# Substitutions in a minibinder designed against a lipoate–protein ligase

Target, lipoate–protein ligase from Methanomassiliicoccales (possibly a single domain): MERRVRVAGGKTLVLDVDCQGEEVVRIRISGDFFFYPEEGLAKLESFLVEEKVWKANDPGAIIADYLSENDLRAVGFGPSDLAFLLRGSKC

Starting minibinder, 92 residues: QSPLEKARERLRDIERNGEKYPAEPIPRGTLYYDMGKPTSPEARNAIRAFAAYIVLLGDYNAFNKLSDFLDSKKEVSLSELFDHFRKIGILQ

Predicted complex (target, then binder):
Amino acid sequence: MERRVRVAGGKTLVLDVDCQGEEVVRIRISGDFFFYPEEGLAKLESFLVEEKVWKANDPGAIIADYLSENDLRAVGFGPSDLAFLLRGSKC
Amino acid sequence: QSPLEKARERLRDIERNGEKYPAEPIPRGTLYYDMGKPTSPEARNAIRAFAAYIVLLGDYNAFNKLSDFLDSKKEVSLSELFDHFRKIGILQ
């Protein structure tokens, strides 16, 4: 299941959610952005699933803290953009 | 050596020697994923190195300029990329 949003400035952020029944088993993030370090994107994807971040009261804050604590950086989207897509993602 | 200095050195190396390097897999989260454009292996390597450099600088304006440039092209060569990098003030 794919969800897409336009971020401010007209760029695209895409969230692809894989389900096994009603359980989210994988999240893939793609779109018009740069992410550093490159391997950090997969770690963020795994973190979102493992911690079920879409269920949290403030997913954006959790994402922002994760990026900061792990020295991950993105240009083209922010934590609130990802949180928005994530809240709409259910199996 | 800082991640920014490493990124700058990588760009110089690709400019001089990039024709020698094989194409590397394109990671998710580069502009290249959604463009669907054919590009040479060396141009792909340069875009990845430049992406790392832009993110480490935090230069959102350079990100937008590169995005617009790549959207305007069907194909991009290594020389076109480096000409563009200098035009937008990221390289000397």

The site comprised the target's strand residues Phe34, Tyr36 and Val75, the neighbouring Lys11, Asp32 and Arg73, and a helical stretch bearing Glu38, Leu41 and Glu45. The binder faced it with a long loop and helices 2 and 3. All structures and binding outcomes were computed, and none of these proteins was made or assayed. Each trial was built on, and compared with, the template, meaning the best design up to that point.

## Trial 1: Asp34Ile+Val55Ala

Asp34Ile+Val55Ala was expected to be a stronger binder than the starting design and became the template. In the binder's loop, Asp34 had lain against target Gly31, near the like-charged Asp32, whereas isoleucine made no lasting contact. In helix 2, Val55 had touched target Phe34, Tyr36, Arg73 and Val75; alanine kept only Phe34. Relief of repulsion or of crowding may have helped, but the substitutions were not separated.

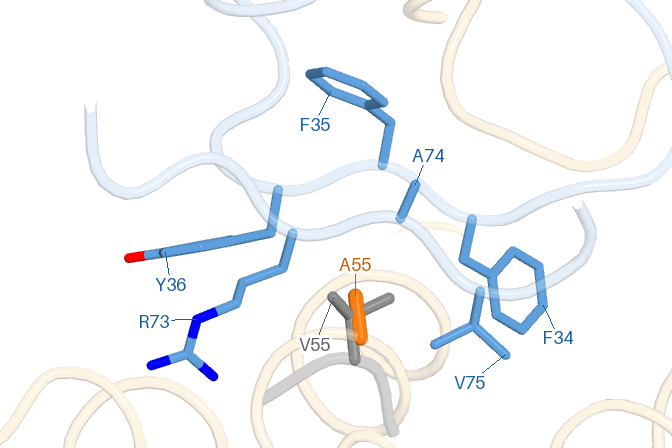
Val55Ala, with the old side chain in gray, the new one in orange, and target residues including Phe34, Tyr36, Arg73 and Val75 in blue. Here and below, any dashes link polar atoms that lie close in one sampled model; the description keeps to bonds found in a majority of the models.

## Trial 2: Leu31Phe+Phe63Asp

A far weaker binder was predicted for Leu31Phe+Phe63Asp, and its complex could not be modelled reliably. Binder loop residue Leu31 had made no stable contact, but Phe63, in helix 3, had nestled among target Lys11, Asp32, Phe33, Phe34, Val75 and Gly76. A carboxylate would probably suit this largely nonpolar pocket poorly.

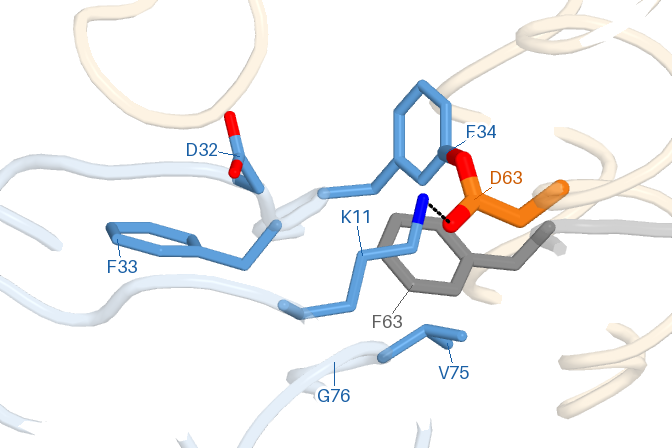
Phe63Asp with target Lys11, Asp32, Phe34 and Val75.

## Trial 3: Leu56Phe

Leu56Phe was expected to give a weaker binder. The helix 2 leucine had rested on target Tyr36 and made a backbone hydrogen bond to Arg73. Phenylalanine kept both and added packing against Arg73, so the contacts did not explain the decline.

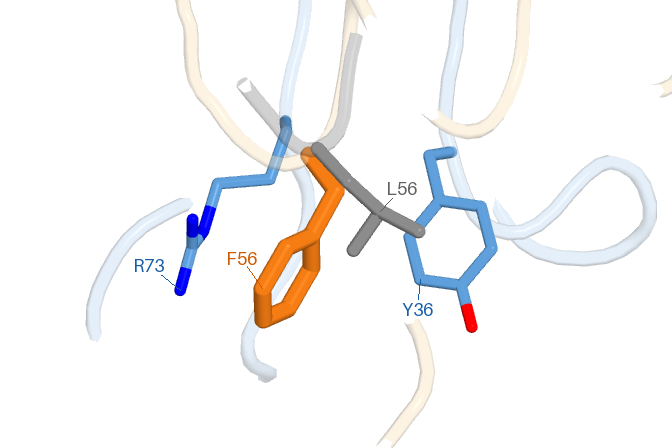
Leu56Phe beside target Tyr36 and Arg73.

## Trial 4: Arg28His+Leu56Phe

With Arg28His+Leu56Phe, the expected result was a much weaker binder, and no dependable complex emerged. The binder's loop Arg28, although near the target's own Arg28, had formed a salt bridge with target Glu45, touched Leu41 and hydrogen-bonded to the Ile29 backbone. Histidine, shorter and mostly neutral, probably could not do the same, compounding the cost of Leu56Phe.

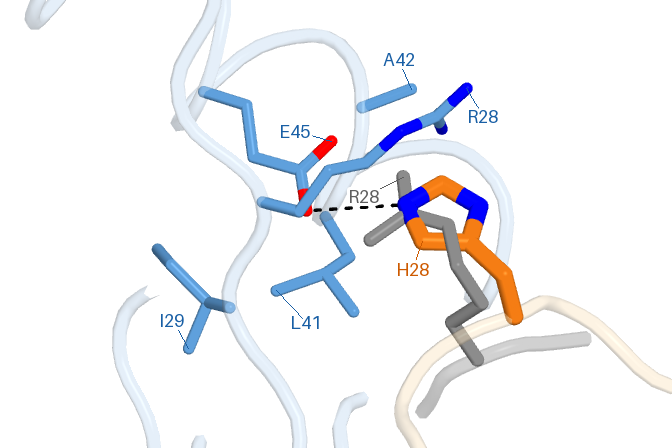
Arg28His with target Arg28, Ile29, Leu41 and Glu45.

## Trial 5: Phe63Gln

Phe63Gln was predicted to be a weaker binder. Glutamine still touched target Phe34 and Val75 and hydrogen-bonded to the backbones of Asp32 and Val75, but lost the ring's contacts with Lys11, Phe33 and Gly76. The polar bonds apparently did not repay the lost packing.

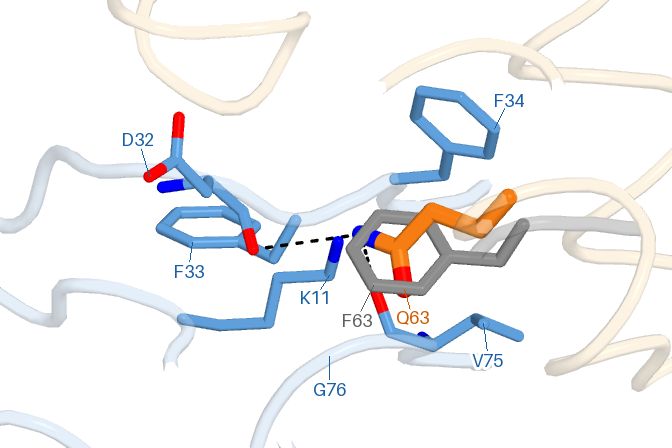
Phe63Gln among target Asp32, Phe33, Phe34 and Val75.

## Trial 6: Leu56Glu+Phe63Val

Leu56Glu+Phe63Val was expected to be a far weaker binder. Glutamate only grazed target Tyr36 and lost the backbone bond to Arg73, while valine reached just Phe34 and Val75 in the target's pocket. Both substitutions thinned the nonpolar packing, and either may have contributed.

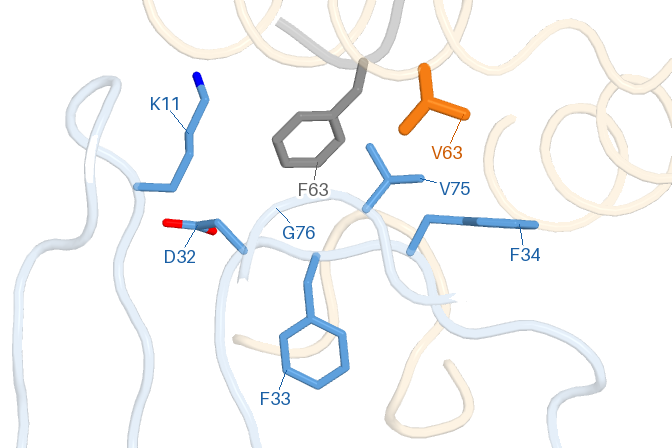
Phe63Val with target Lys11, Phe34, Val75 and Gly76.

## Trial 7: Ala51Gly

A stronger binder was expected from Ala51Gly, which was carried into the template. The helix 2 alanine had pressed on target Phe34, which glycine scarcely reached. Binder Ile47 now met that ring in place of Ile54, and the binder's loop gained contacts with target Ser30 and Val14, while some packing on Tyr36 and Gly76 lapsed. Removing the methyl group may have let the binder settle more comfortably around the ring.

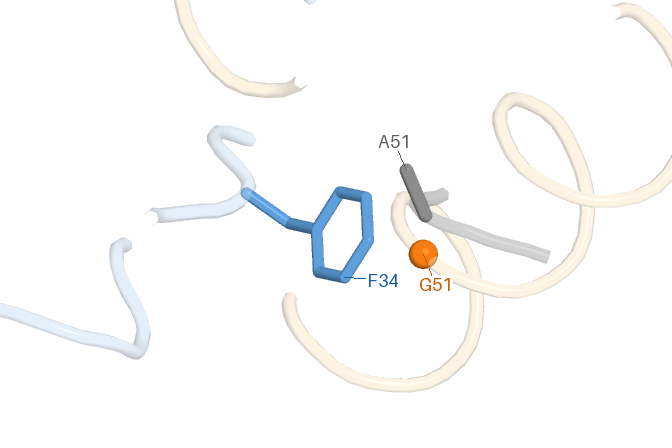
Ala51Gly opposite target Phe34.

## Trial 8: Pro27Arg+Tyr33Trp

Pro27Arg+Tyr33Trp was expected to bind about as well as the template, which was retained. In the binder's loop, arginine kept proline's contact with target Glu38 and added a salt bridge to it. Tryptophan touched target Phe34 as well as Asp32, the tyrosine's partner. The added contacts brought no net predicted benefit.

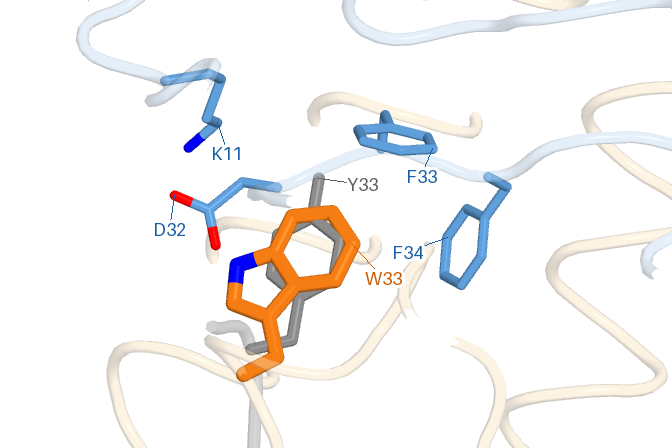
Tyr33Trp near target Lys11, Asp32, Phe33 and Phe34.

## Trial 9: Gly51Val

The prediction for Gly51Val was a far weaker binder, with no trustworthy placement on the target. Glycine had left room for target Phe34, and a branched side chain probably obstructed that ring. This agreed with the preference for glycine over alanine.

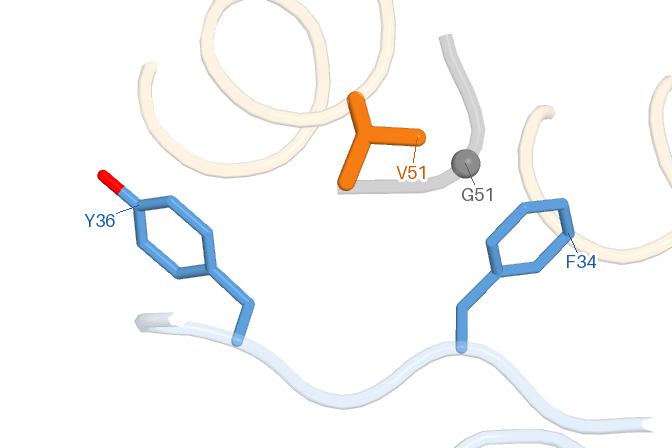
Gly51Val facing target Phe34 and Tyr36.

## Trial 10: Pro27Asp

Pro27Asp left predicted binding essentially unchanged and was not adopted. Proline's packing against target Glu38 gave way to a close approach of like charges, while binder Ala52 gained contact with that glutamate. This loop position appeared to tolerate either charge.

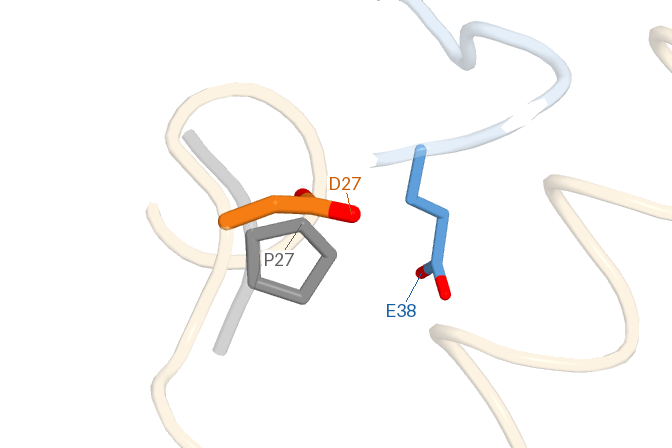
Pro27Asp beside target Glu38.

## Trial 11: Phe63Tyr+Leu66Arg

Phe63Tyr+Leu66Arg was expected to be a much weaker binder. Tyrosine hydrogen-bonded to the target's Asp32 backbone but lost contact with Phe33 and Gly76. Further along helix 3, binder Leu66 had covered target Phe34, whereas arginine merely brushed Lys11 and Asp32. Added polarity on this hydrophobic face was a plausible cause, though neither substitution was isolated.

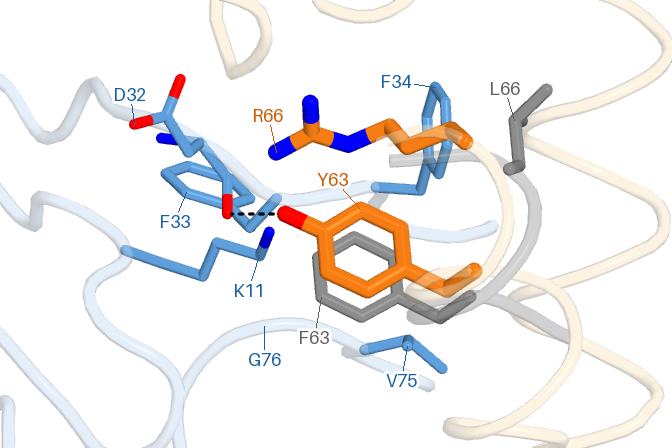
Phe63Tyr+Leu66Arg with target Lys11, Asp32, Phe34 and Val75.

## Trial 12: Tyr60Lys+Phe63Tyr

For Tyr60Lys+Phe63Tyr, a far weaker binder was expected, and the bound arrangement was uncertain. Binder Tyr60, in helix 3, had lain on target Val75 and hydrogen-bonded to the Phe77 backbone. A flexible, charged lysine may have replaced it poorly, but Phe63Tyr, shared with the previous trial, could also have been responsible.

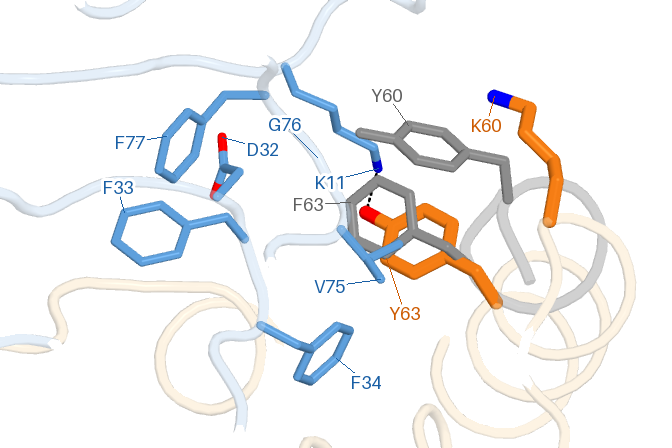
Tyr60Lys+Phe63Tyr with target Phe34, Val75, Gly76 and Phe77.

## Trial 13: Pro27Arg+Asp59Thr

Pro27Arg+Asp59Thr was predicted to be a comparable binder, and the template stood. Arginine again formed a salt bridge with target Glu38. Threonine, in the loop between binder helices 2 and 3, only skimmed target Val75, as aspartate had.

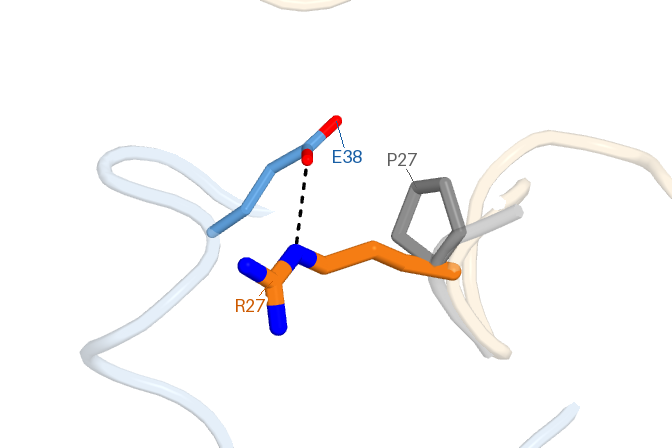
Pro27Arg next to target Glu38.

## Trial 14: Tyr32Asn+Tyr33Phe

Little change in binding was expected from Tyr32Asn+Tyr33Phe, which was not kept. Binder loop residue Tyr32 had hydrogen-bonded to target Arg4 and touched Thr12, Val14 and Gly31; asparagine kept Gly31 and bonded to Asp32 instead. The new phenylalanine added contact with target Phe34, and binder Arg10 paired with target Glu38. Gains and losses may have balanced.

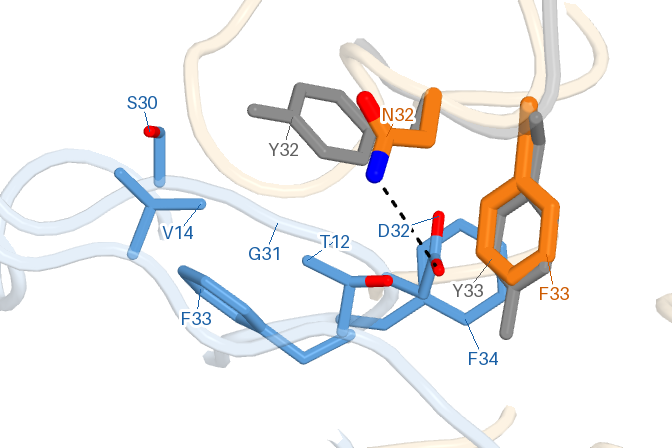
Tyr32Asn+Tyr33Phe with target Thr12, Val14, Gly31, Asp32 and Phe34.

## Trial 15: Asp59Ile

Asp59Ile was expected to make a weaker binder. Aspartate had hardly reached target Val75 and isoleucine had no persistent partner, so direct contacts offered no explanation. The effect may have been indirect, since binder Ala55 lost target Phe34 and Phe35 as the helix 2 contacts shifted.

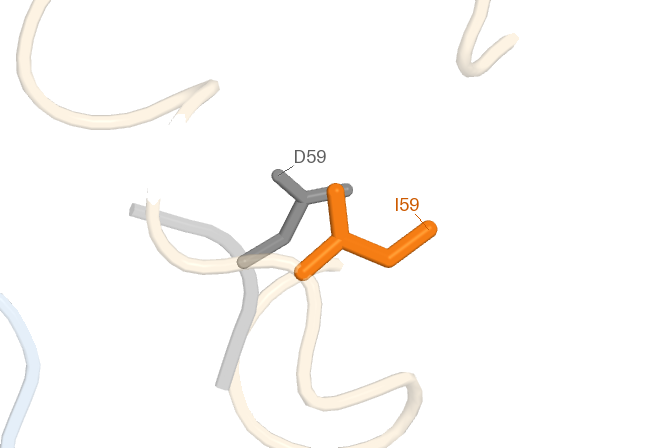
Asp59Ile, with no target residue near enough to be drawn.

## Trial 16: Ala55Trp

A much weaker binder was predicted with Ala55Trp, and no credible complex was obtained. Alanine had fitted against target Phe34 and Phe35, where there was probably no room for an indole ring.

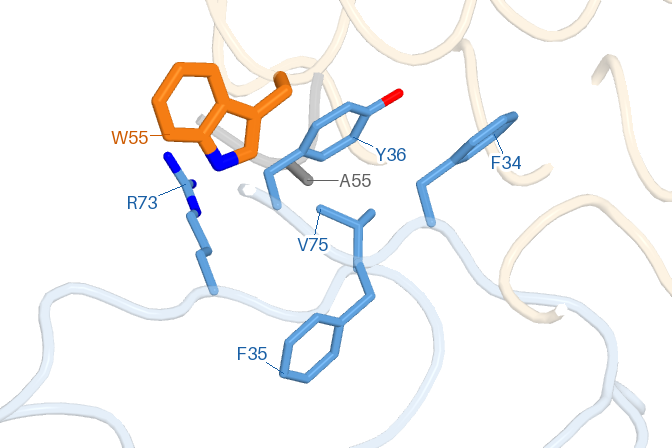
Ala55Trp with target Phe34, Phe35, Tyr36, Arg73 and Val75.

## Trial 17: Gly51Val+Tyr60Glu

Gly51Val+Tyr60Glu was expected to be a far weaker binder. Valine pressed on target Phe34, which lost its contact with binder Ile47. Glutamate gave up the tyrosine's bond to target Phe77 and most of its contact with Val75. Because Gly51Val alone had been very damaging, the cost of Tyr60Glu remained unclear.

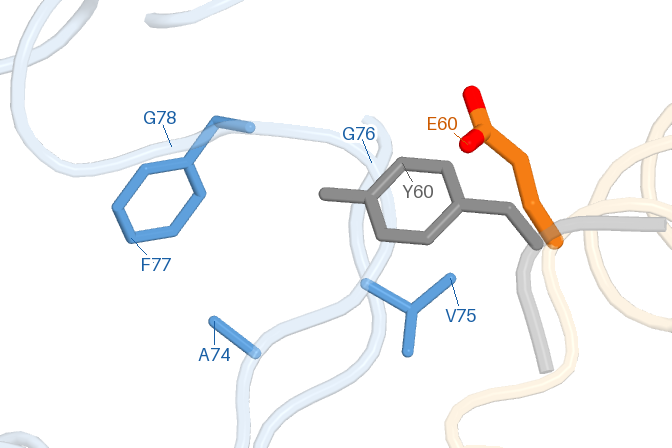
Tyr60Glu near target Val75, Gly76 and Phe77.

## Trial 18: Tyr33Met

Tyr33Met was expected to be neither a stronger nor a weaker binder and was not carried forward. Methionine preserved the contact with target Asp32 and added a backbone hydrogen bond to it, suggesting that this loop position did not require a ring.

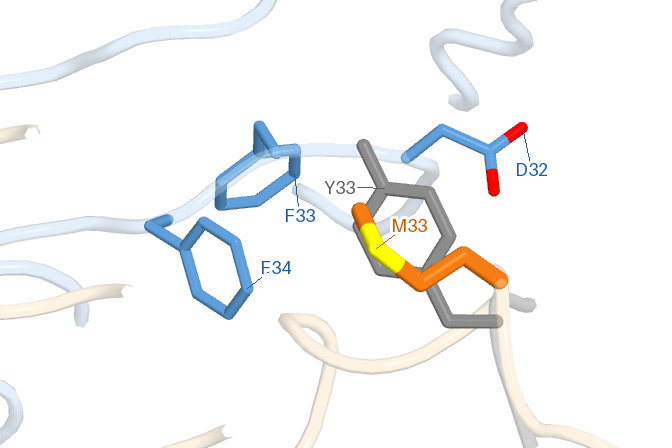
Tyr33Met alongside target Asp32, Phe33 and Phe34.

## Trial 19: Tyr32Glu+Phe50Ala

Tyr32Glu+Phe50Ala was expected to be a stronger binder and became the template. Glutamate kept only target Gly31 among the tyrosine's partners, and position 50, in helix 2, had no sustained target contact before or after. Elsewhere, binder Asp68 gained a salt bridge with target Lys11, and binder Ala52 and Phe63 regained target Tyr36 and Asp32, respectively, while contacts with target Ser30 and Phe35 lapsed. The benefit may have come from this resettling and could not be assigned to either substitution.

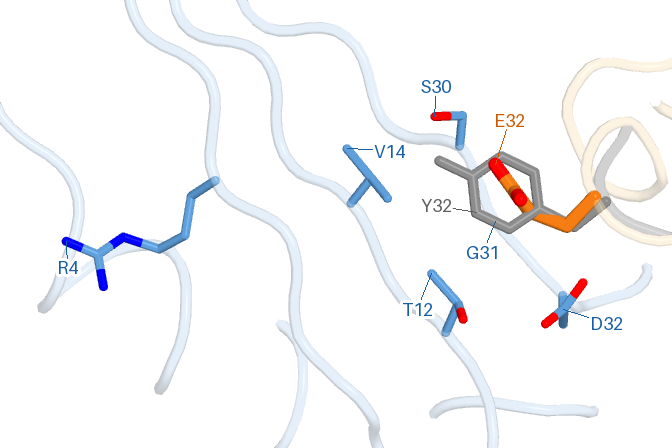
Tyr32Glu with target Arg4, Thr12, Val14 and Gly31.

## Final design: Tyr32Glu+Asp34Ile+Phe50Ala+Ala51Gly+Val55Ala

The best design combined the substitutions of trials 1, 7 and 19. It was expected to be a far stronger binder than the starting design, and its interface was modelled with confidence.

Final sequence: QSPLEKARERLRDIERNGEKYPAEPIPRGTLEYIMGKPTSPEARNAIRAAGAYIALLGDYNAFNKLSDFLDSKKEVSLSELFDHFRKIGILQ

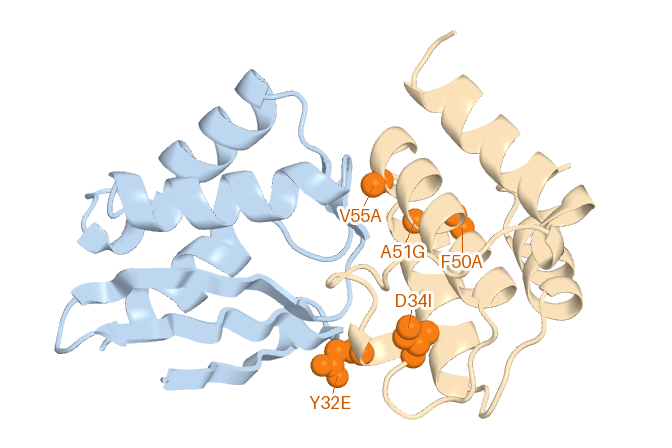
The final complex, with the target in pale blue, the binder in pale orange and the side chains that differ from the start as orange spheres.

The predictions favored a binder that surrounded target Phe34 without crowding it. This meant small residues on helix 2, with glycine at position 51 and, less certainly, alanine at 55, together with phenylalanine at 63 to fill the pocket by target Phe33, Phe34 and Val75. Leucine was preferred at binder position 56, against target Tyr36. Binder Arg28, Tyr60 and Leu66, which met target Glu45, Val75 and Phe34, respectively, also appeared worth keeping, although each was changed only alongside another substitution. At the margins, binder Arg48 and Asp68 formed salt bridges with target Glu38 and Lys11 but were never varied.

Binder positions 27 and 33 accepted varied side chains, and position 32 did not need its tyrosine. The predictions argued against bulk at 51 or 55, phenylalanine at 56, isoleucine at 59, smaller or more polar residues at 63 and, tentatively, an acidic residue at 34 beside target Asp32.